Designing a minibinder against a metallopeptidase family protein

The target is a metallopeptidase family protein, or possibly one domain of it, and the binder is a 68-residue miniprotein.

Target sequence: MFPVSRERFEAAVMQAIEAIPAEFQPYLEDIHFLVADDSGLRLFGLYEGAGVLAETNLPPRITLFKDTHEHFAESWQELETQVRRTLEHEIGHHFQMGEQELPH

Starting design: MSNYRSKPPAAIEFARAIVEQLPSEEIQEEIDGLKNDPEAYDRKYLGRFPGFTQEEKIEMLEEVLAER

Here is the predicted structure of the unmutated complex.
Amino acid sequence: MFPVSRERFEAAVMQAIEAIPAEFQPYLEDIHFLVADDSGLRLFGLYEGAGVLAETNLPPRITLFKDTHEHFAESWQELETQVRRTLEHEIGHHFQMGEQELPH
Amino acid sequence: MSNYRSKPPAAIEFARAIVEQLPSEEIQEEIDGLKNDPEAYDRKYLGRFPGFTQEEKIEMLEEVLAER
């Protein structure tokens, strides 16, 4: 377990978003990134949406769960690494929900 | 041979871009984890690429290393 402040956790999330390769950043602009304290199910993250190419009025949401990350991490480096992996995983769902190539 | 390239093109583009950022040592560590004890590896680490099988992940990781 490695407890951190909400501010420090949110900074790690922002840094992980910024680390996503630049060519994909325009596709992240519509995503609502949220931090929650606890999922009740020990989830690291949750993607709610229809995918990157979907036409919808509702923006997709990615929630990262702070308590889960704190529970499994033994250090700051482990927590930061897991935040990055969670973000990559949930953004991965966003890009999985289509059969079409991304417009370039 | 069937490979990870049967996945949605957007998913392939994203997954490869993430892997291509990793140091070669980190890529090899991921390959070793997936090969040696995939169940323990999945419990310890959230999988990077949902919808890819273990074999597909290893294939992509090895391909990126081979291109270096």

The starting design sits with its first helix against a largely hydrophobic patch of the target, where binder Phe14 lies among target Ile20, Phe24, Ile91, Gly92 and Phe95. A binder loop containing Leu46, Gly47, Arg48 and Pro50 follows the target helix that carries Arg85 and His89, while the second and third binder helices reach target Arg85.

Every structure and binding outcome here comes from computation, not from measurement. Each candidate edits the binder and is compared with the reference, meaning the best design so far, which is initially the starting design.

Candidate 1 is S24T+L46G+R48E+P50A. Binder Ser24 has no steady contact, Leu46 rests on target Thr86 and His89, Arg48 forms a salt bridge with target Glu88, and Pro50 covers target His89, Gly92 and His93. Is this a better binder than the reference?

Prediction: No, a poorer one. Binder Gly46 and Glu48 only graze the target, Ala50 holds just a backbone hydrogen bond to target His89, and Gly47 loses its own. Reduced loop packing may be responsible, though the edits cannot be separated.

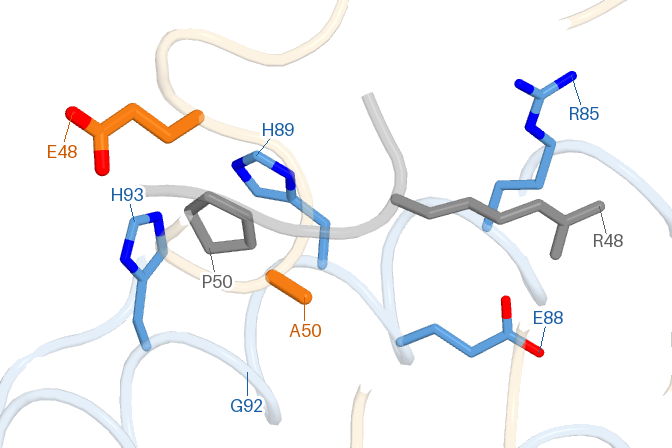
P50A and R48E beside target Arg85, Glu88, His89 and His93, with old side chains gray, new ones orange and target residues blue. In every panel, a dashed line is a polar contact in that particular model; the text follows the consensus of the predictions, so the two can differ.

Candidate 2 is A11Q+A17R+L46A+F52V. Binder Ala11 meets target Phe95 and Gln96, Ala17 meets target Pro21 and Phe24, Leu46 lies on target Thr86 and His89, and Phe52 brushes target Gln96. Is binding increased, decreased or unchanged?

Prediction: Greatly decreased. No reliable bound arrangement emerges. Long polar side chains may fit poorly where the two alanines sit close to the target.

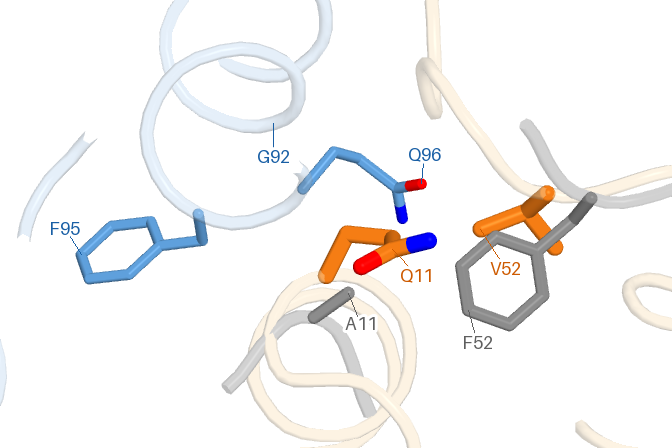
A11Q and F52V, laid onto the reference pose, near target Gly92, Phe95 and Gln96.

Candidate 3 is A17L+P50L. Binder Ala17 touches target Pro21 and Phe24, while Pro50 lies over target His89, Gly92 and His93. Do these edits make a weaker binder?

Prediction: Yes, far weaker. The binder's placement becomes uncertain. Both leucines add bulk at existing contacts, and removing proline may also loosen the loop.

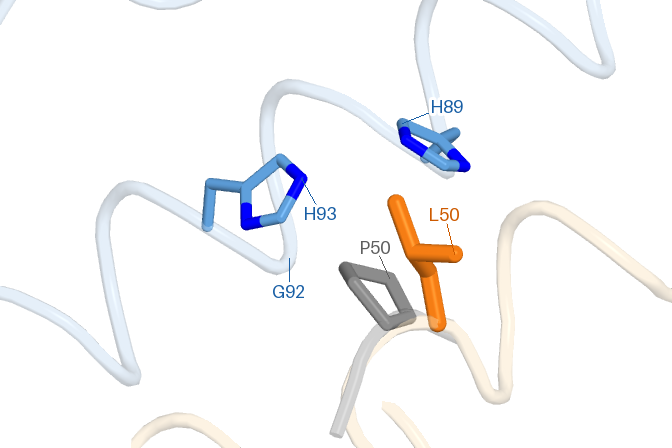
P50L beside target His89, Gly92 and His93.

Candidate 4 is I18R+R48K. Binder Ile18 contacts target Pro21 and Glu88. Binder Arg48 pairs with that same glutamate, close to the like charges of target Arg84 and Arg85. How would you describe the impact on binding?

Prediction: Strongly negative, most likely. The complex is too uncertain for contacts to be read. Lysine preserves the charge at 48, so suspicion falls more on putting a charge in place of hydrophobic Ile18.

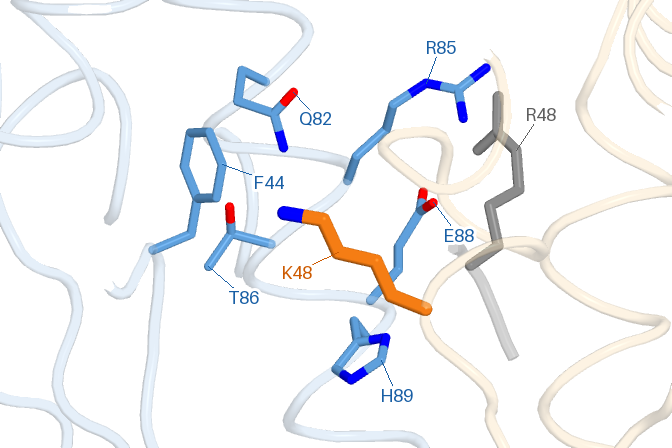
R48K, laid onto the reference pose, near target Arg85, Thr86, Glu88 and His89.

Candidate 5 is R48L alone, removing the binder arginine that lies against target Arg85 and bridges to target Glu88. Does it bind better than the reference?

Prediction: No, they are on par, and the reference stays. Binder Leu48 only skims target Arg85, Glu88 and His89. The salt bridge appears dispensable, perhaps because repulsion from the nearby target arginines offsets it.

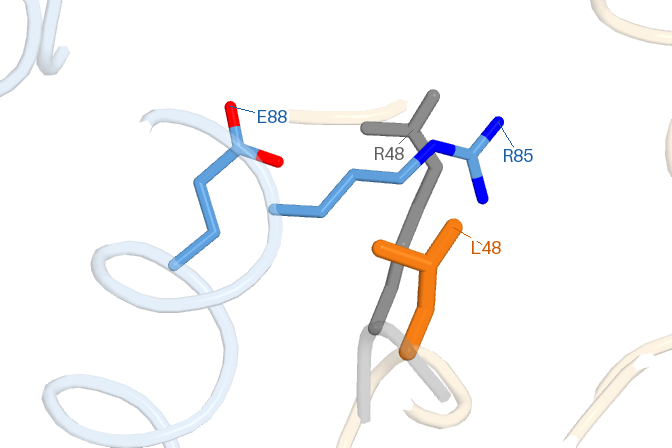
R48L beside target Arg85 and Glu88.

Candidate 6 is F14M+Y41I. Binder Phe14 fills the hydrophobic patch around target Phe24, Ile91 and Phe95, and Tyr41 hydrogen-bonds to target Arg85. Would you class binding as increased, decreased or unchanged?

Prediction: Sharply decreased. The binder finds no convincing position. Flexible methionine may be a poor substitute for a broad aromatic ring, although the tyrosine hydroxyl disappears too.

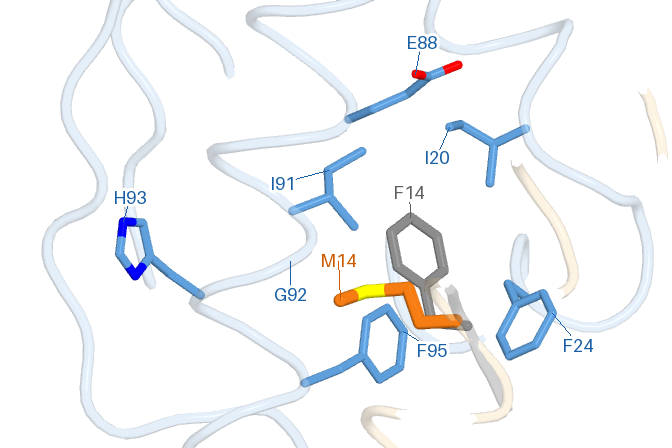
F14M, laid onto the reference pose, among target Ile20, Phe24, Ile91, Gly92 and Phe95.

Candidate 7 is E13R+I18N+Q21M+R48Y. Binder Glu13 leans on target Phe24, Ile18 and Gln21 both touch target Pro21, and Arg48 pairs with target Glu88. Is the result a weaker binder?

Prediction: Yes, much weaker. No trustworthy complex is modelled. Binder Ile18 again gives way to a polar residue, which is one plausible cause among several.

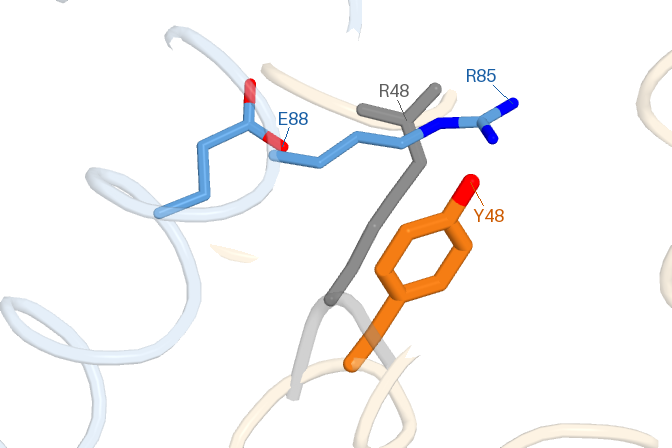
R48Y beside target Arg85 and Glu88.

Candidate 8 is A10L+A11T+L46H+G51E. Binder Ala10 contacts target Phe95 and Leu102, Ala11 has a backbone hydrogen bond to target Phe95, Leu46 meets target Thr86 and His89, and Gly51 grazes target Gln96. What is the impact on binding?

Prediction: Very negative, most likely. The docking is unresolved. Threonine branches near the backbone and may crowd the close approach at 11, but any of these edits could contribute.

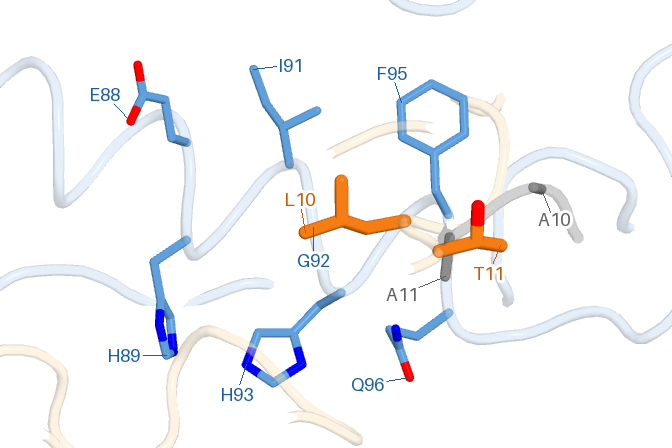
A10L and A11T, laid onto the reference pose, near target Gly92, His93, Phe95 and Gln96.

Candidate 9 is A17L alone, replacing the binder methyl group that sits against target Pro21 and Phe24. Is this version the better binder?

Prediction: No, it is poorer. Binder Leu17 keeps both neighbours and adds target Glu23, so more contact need not help. The site seems to suit a small side chain. The loss is milder than in candidate 3, suggesting that P50L does additional harm there.

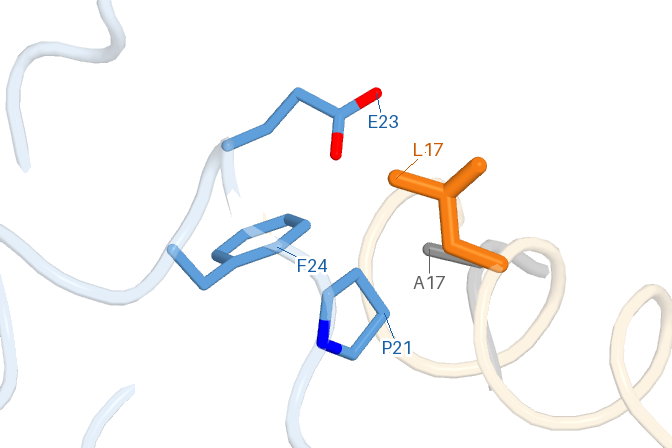
A17L beside target Pro21, Glu23 and Phe24.

Candidate 10 is Q21F+R48N. Binder Gln21 rests on target Pro21, and Arg48 contacts target Arg85 and Glu88. Does binding rise, fall or stay unchanged?

Prediction: It falls. Binder Phe21 finds no lasting partner. Binder Asn48 makes a backbone hydrogen bond to target His89, but Gly47 loses its own, and Leu46 leaves target Thr86 and His89. Either the lost helix contact or the altered loop could account for the decline.

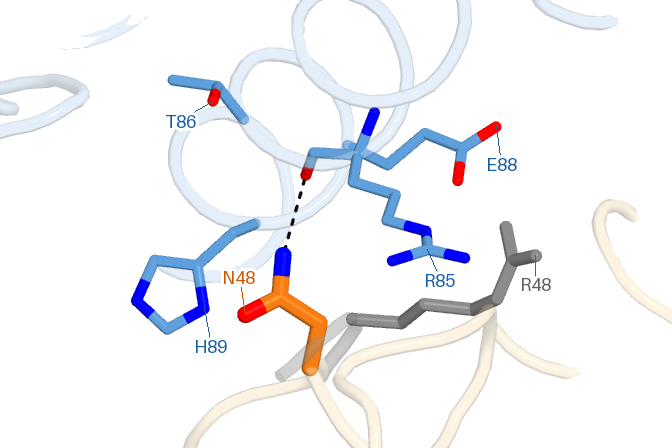
R48N near target Arg85, Thr86, Glu88 and His89.

Candidate 11 is E30K+Y45P. Binder Glu30 forms a salt bridge with target Arg85, and Tyr45 lies against the same arginine. Does this change weaken the binder?

Prediction: Yes, severely. No dependable binding mode appears. Lysine brings a like charge toward target Arg85, while proline removes an aromatic contact and may distort the third binder helix.

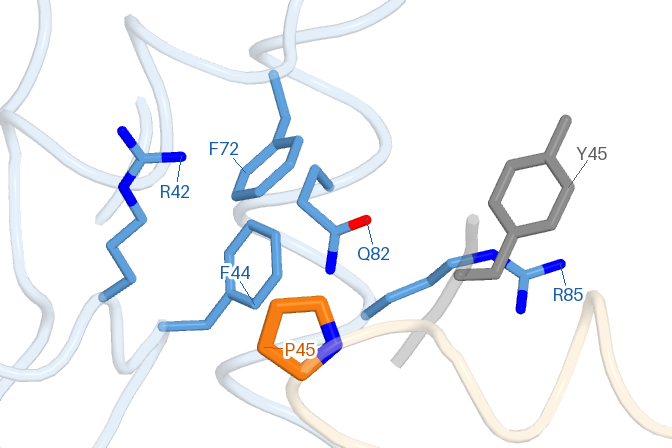
Y45P, laid onto the reference pose, near target Phe44, Gln82 and Arg85.

Candidate 12 is E26K+Y41M+Y45K+G47K. Binder Glu26 has no stable contact, both tyrosines engage target Arg85, and the Gly47 backbone hydrogen-bonds to target His89. How would you describe the effect?

Prediction: Negative, most likely. Binder Lys47 preserves the backbone bond, but Lys26, Met41 and Lys45 hold no steady contacts. Losing the tyrosines and adding positive charge probably suits target Arg85 poorly.

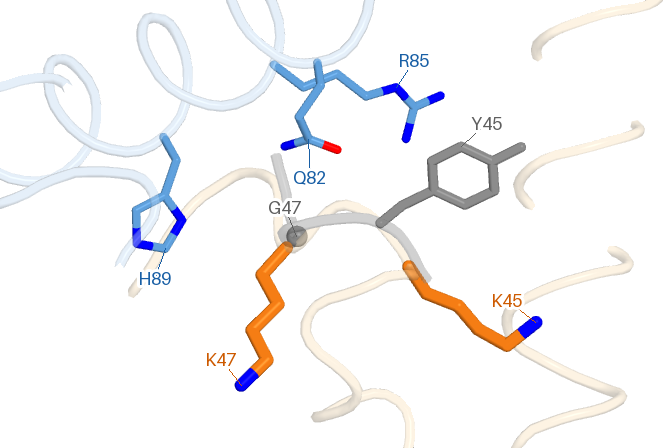
G47K and Y45K near target Gln82, Arg85 and His89.

Candidate 13 is L46F alone, at the binder leucine touching target Thr86 and His89. Does it outperform the reference?

Prediction: No, the two are about level, so the starting design remains the reference. Binder Phe46 keeps those contacts, reaches target Phe44 and makes a backbone hydrogen bond to target Gln82. There seems to be room for a ring, but no clear reward.

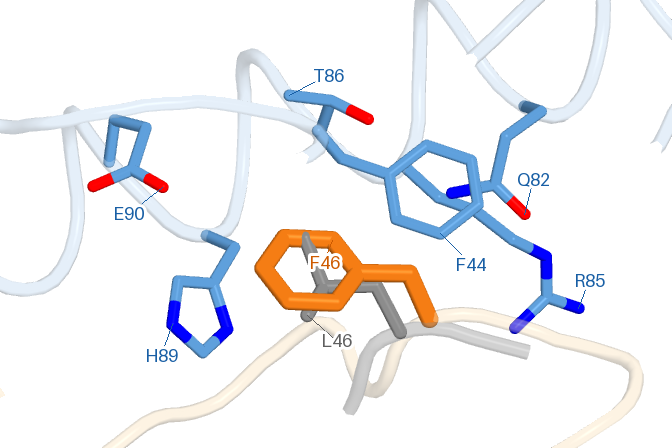
L46F among target Phe44, Gln82, Thr86 and His89.

Candidate 14 is A17L+Q21V+G47T+P50S. Binder Ala17 and Gln21 touch target Pro21, Gly47 bonds through its backbone to target His89, and Pro50 covers target Gly92 and His93. Is binding increased, decreased or unchanged?

Prediction: Greatly decreased. The model cannot settle on a placement. A17L is already unfavourable alone, and replacing the loop's glycine and proline may compound that by changing its shape.

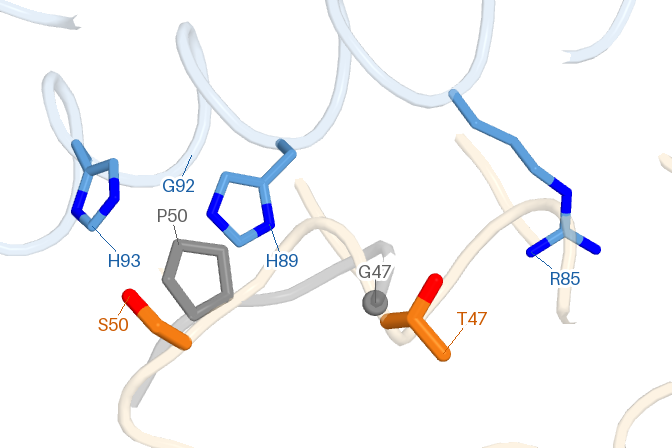
P50S and G47T, laid onto the reference pose, near target Arg85, His89, Gly92 and His93.

Candidate 15 is K7Q+A10M+L46Q+R48G. Binder Lys7 has no steady partner, Ala10 touches target Phe95 and Leu102, Leu46 rests on target Thr86 and His89, and Arg48 bridges to target Glu88. Do these edits make a weaker binder?

Prediction: Not weaker; stronger, in fact, and this becomes the reference. Binder Gln7 hydrogen-bonds to target Gln96, and Met10 reaches target Tyr27, Val52 and Phe95. Binder Gly48 makes a backbone hydrogen bond to target His89, while Gln46 has no persistent contact. Binder Pro8 also gains target Gln96 and Glu99, and Phe14 gains target Glu88. Broader hydrophobic packing and less charge repulsion may both help, but the credit belongs to the set.

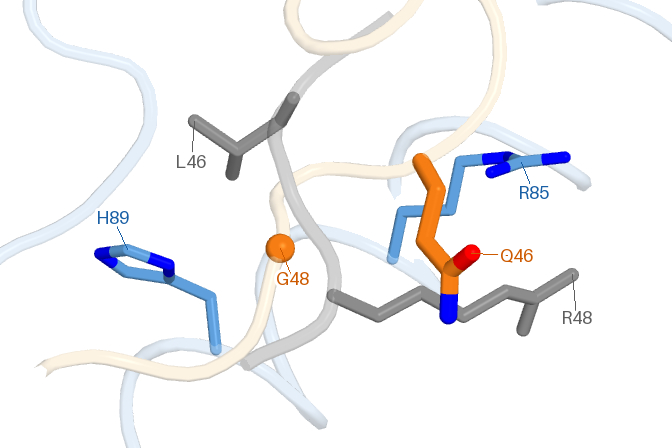
L46Q and R48G near target Arg85 and His89, with the earlier binder laid onto the candidate's pose.

Candidate 16 adds I12V+R68Q to that reference. Neither binder Ile12 nor Arg68 makes steady contact with the target. What impact would you expect?

Prediction: Positive, most likely, and both edits are carried forward. Neither new residue engages the target, and binder Pro8 loses target Glu99. The contacts do not explain this gain.

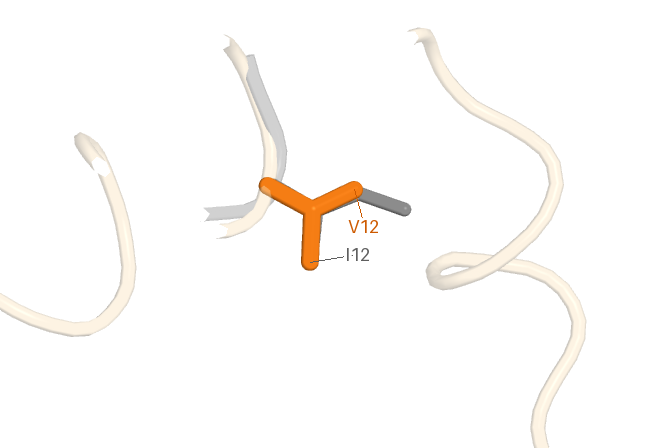
I12V, with no target residue close enough to be drawn.

Candidate 17 is E13A, shortening a binder side chain that leans on target Phe24. Is this a better binder than the reference?

Prediction: No, they are on par, and Glu13 stays. Binder Ala13 still touches target Phe24, while Pro8 and Pro9 pick up target Glu99. The contact at 13 apparently needs no carboxylate.

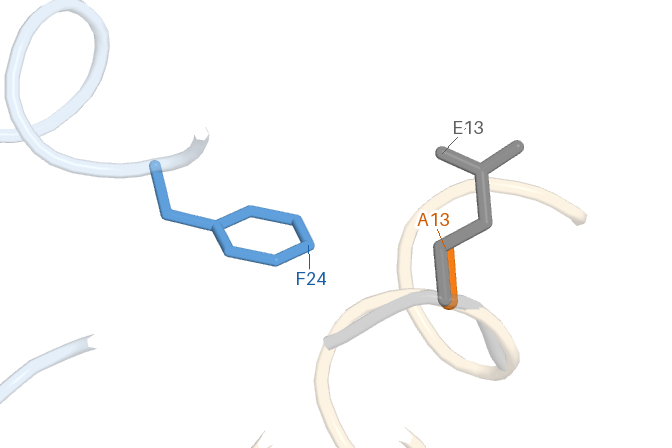
E13A beside target Phe24.

Candidate 18 is E30Q, neutralizing the binder glutamate that forms a salt bridge with target Arg85. Does binding increase, decrease or stay the same?

Prediction: It increases, making this the reference. Binder Gln30 has no lasting contact, but Glu26 takes over the bridge, and Gln21 hydrogen-bonds to the backbone of target Ala19. Meanwhile binder Ile18 leaves target Pro21, and Lys44 comes near the like charge of target Arg85. The benefit may come from a small repositioning that lets a different glutamate serve the arginine.

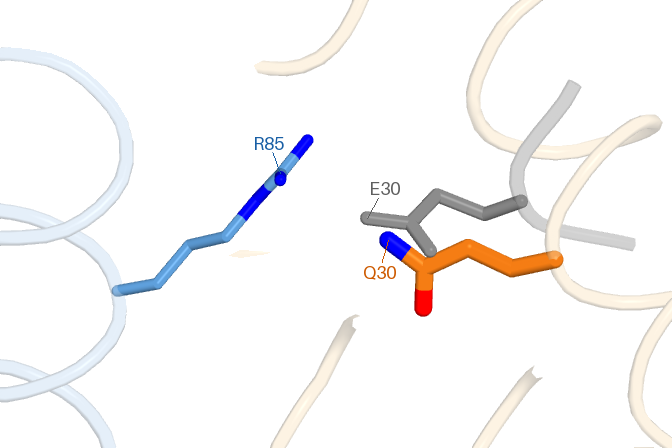
E30Q beside target Arg85.

Candidate 19 is E13Y+I18N+Q46S+P50N. Binder Glu13 touches target Phe24, Ile18 touches target Glu88, and Pro50 covers target His89, Gly92 and His93. Binder Gln46 by now lies on target Phe44 and hydrogen-bonds to target Thr86 and His89. Is this version weaker?

Prediction: Yes, far weaker. Its bound position cannot be assigned with confidence. Replacing binder Ile18 and Pro50 echoes earlier losses, though neither is tested alone.

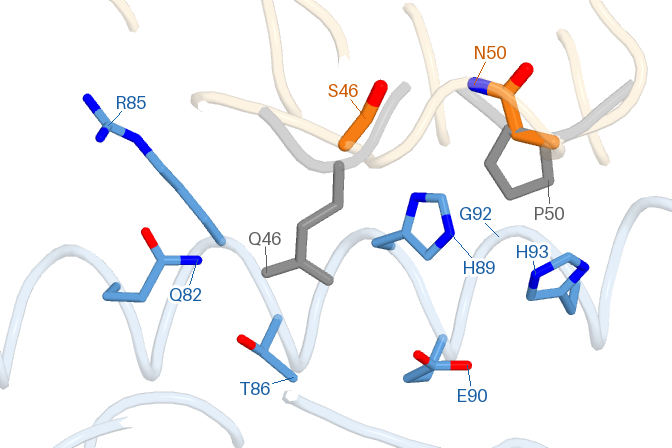
P50N and Q46S, laid onto the reference pose, near target Thr86, His89, Gly92 and His93.

The best design overall is candidate 18, carrying K7Q+A10M+I12V+E30Q+L46Q+R48G+R68Q. It is predicted to bind far better than the starting design, with a confidently modelled interface.

Final design: MSNYRSQPPMAVEFARAIVEQLPSEEIQEQIDGLKNDPEAYDRKYQGGFPGFTQEEKIEMLEEVLAEQ

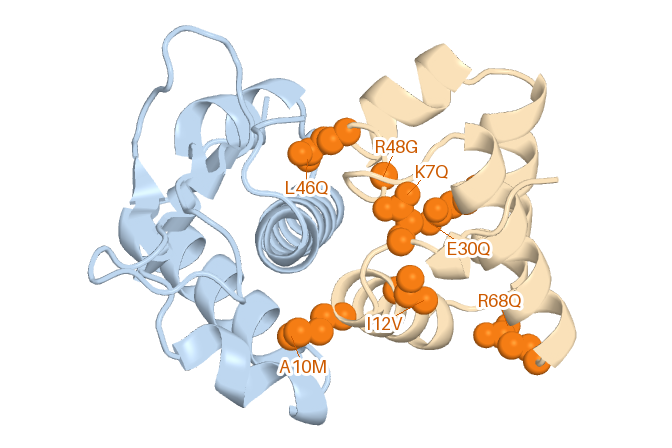
The whole final complex, with the target pale blue, the binder pale orange and side chains that differ from the start as orange spheres.

Against this target, the predictions favor a helix that covers the hydrophobic patch closely. Keep aromatic binder Phe14 among target Ile20, Phe24, Ile91 and Phe95, with small alanines at 11 and 17 and hydrophobic Ile18 alongside. Binder Met10 extends the packing to target Tyr27 and Val52, while Gln7 and Gln21 supply hydrogen bonds at the edges. Of these preferences, only alanine over leucine at 17 rests on a single edit.

Along the target helix, the predictions favor binder Pro50 over target His89, Gly92 and His93, with Gln46 and Gly48 offering backbone hydrogen bonds to target His89. Target Arg85 is met by acidic binder Glu26 and aromatic Tyr45, with neutral glutamine preferred to glutamate at 30. Charge at binder positions 13 and 48 appears unnecessary. The predictions argue against extra bulk at 17 and, less directly, against larger residues at 11, polar residues at 18, loss of Phe14 or Pro50, and added lysines around target Arg85.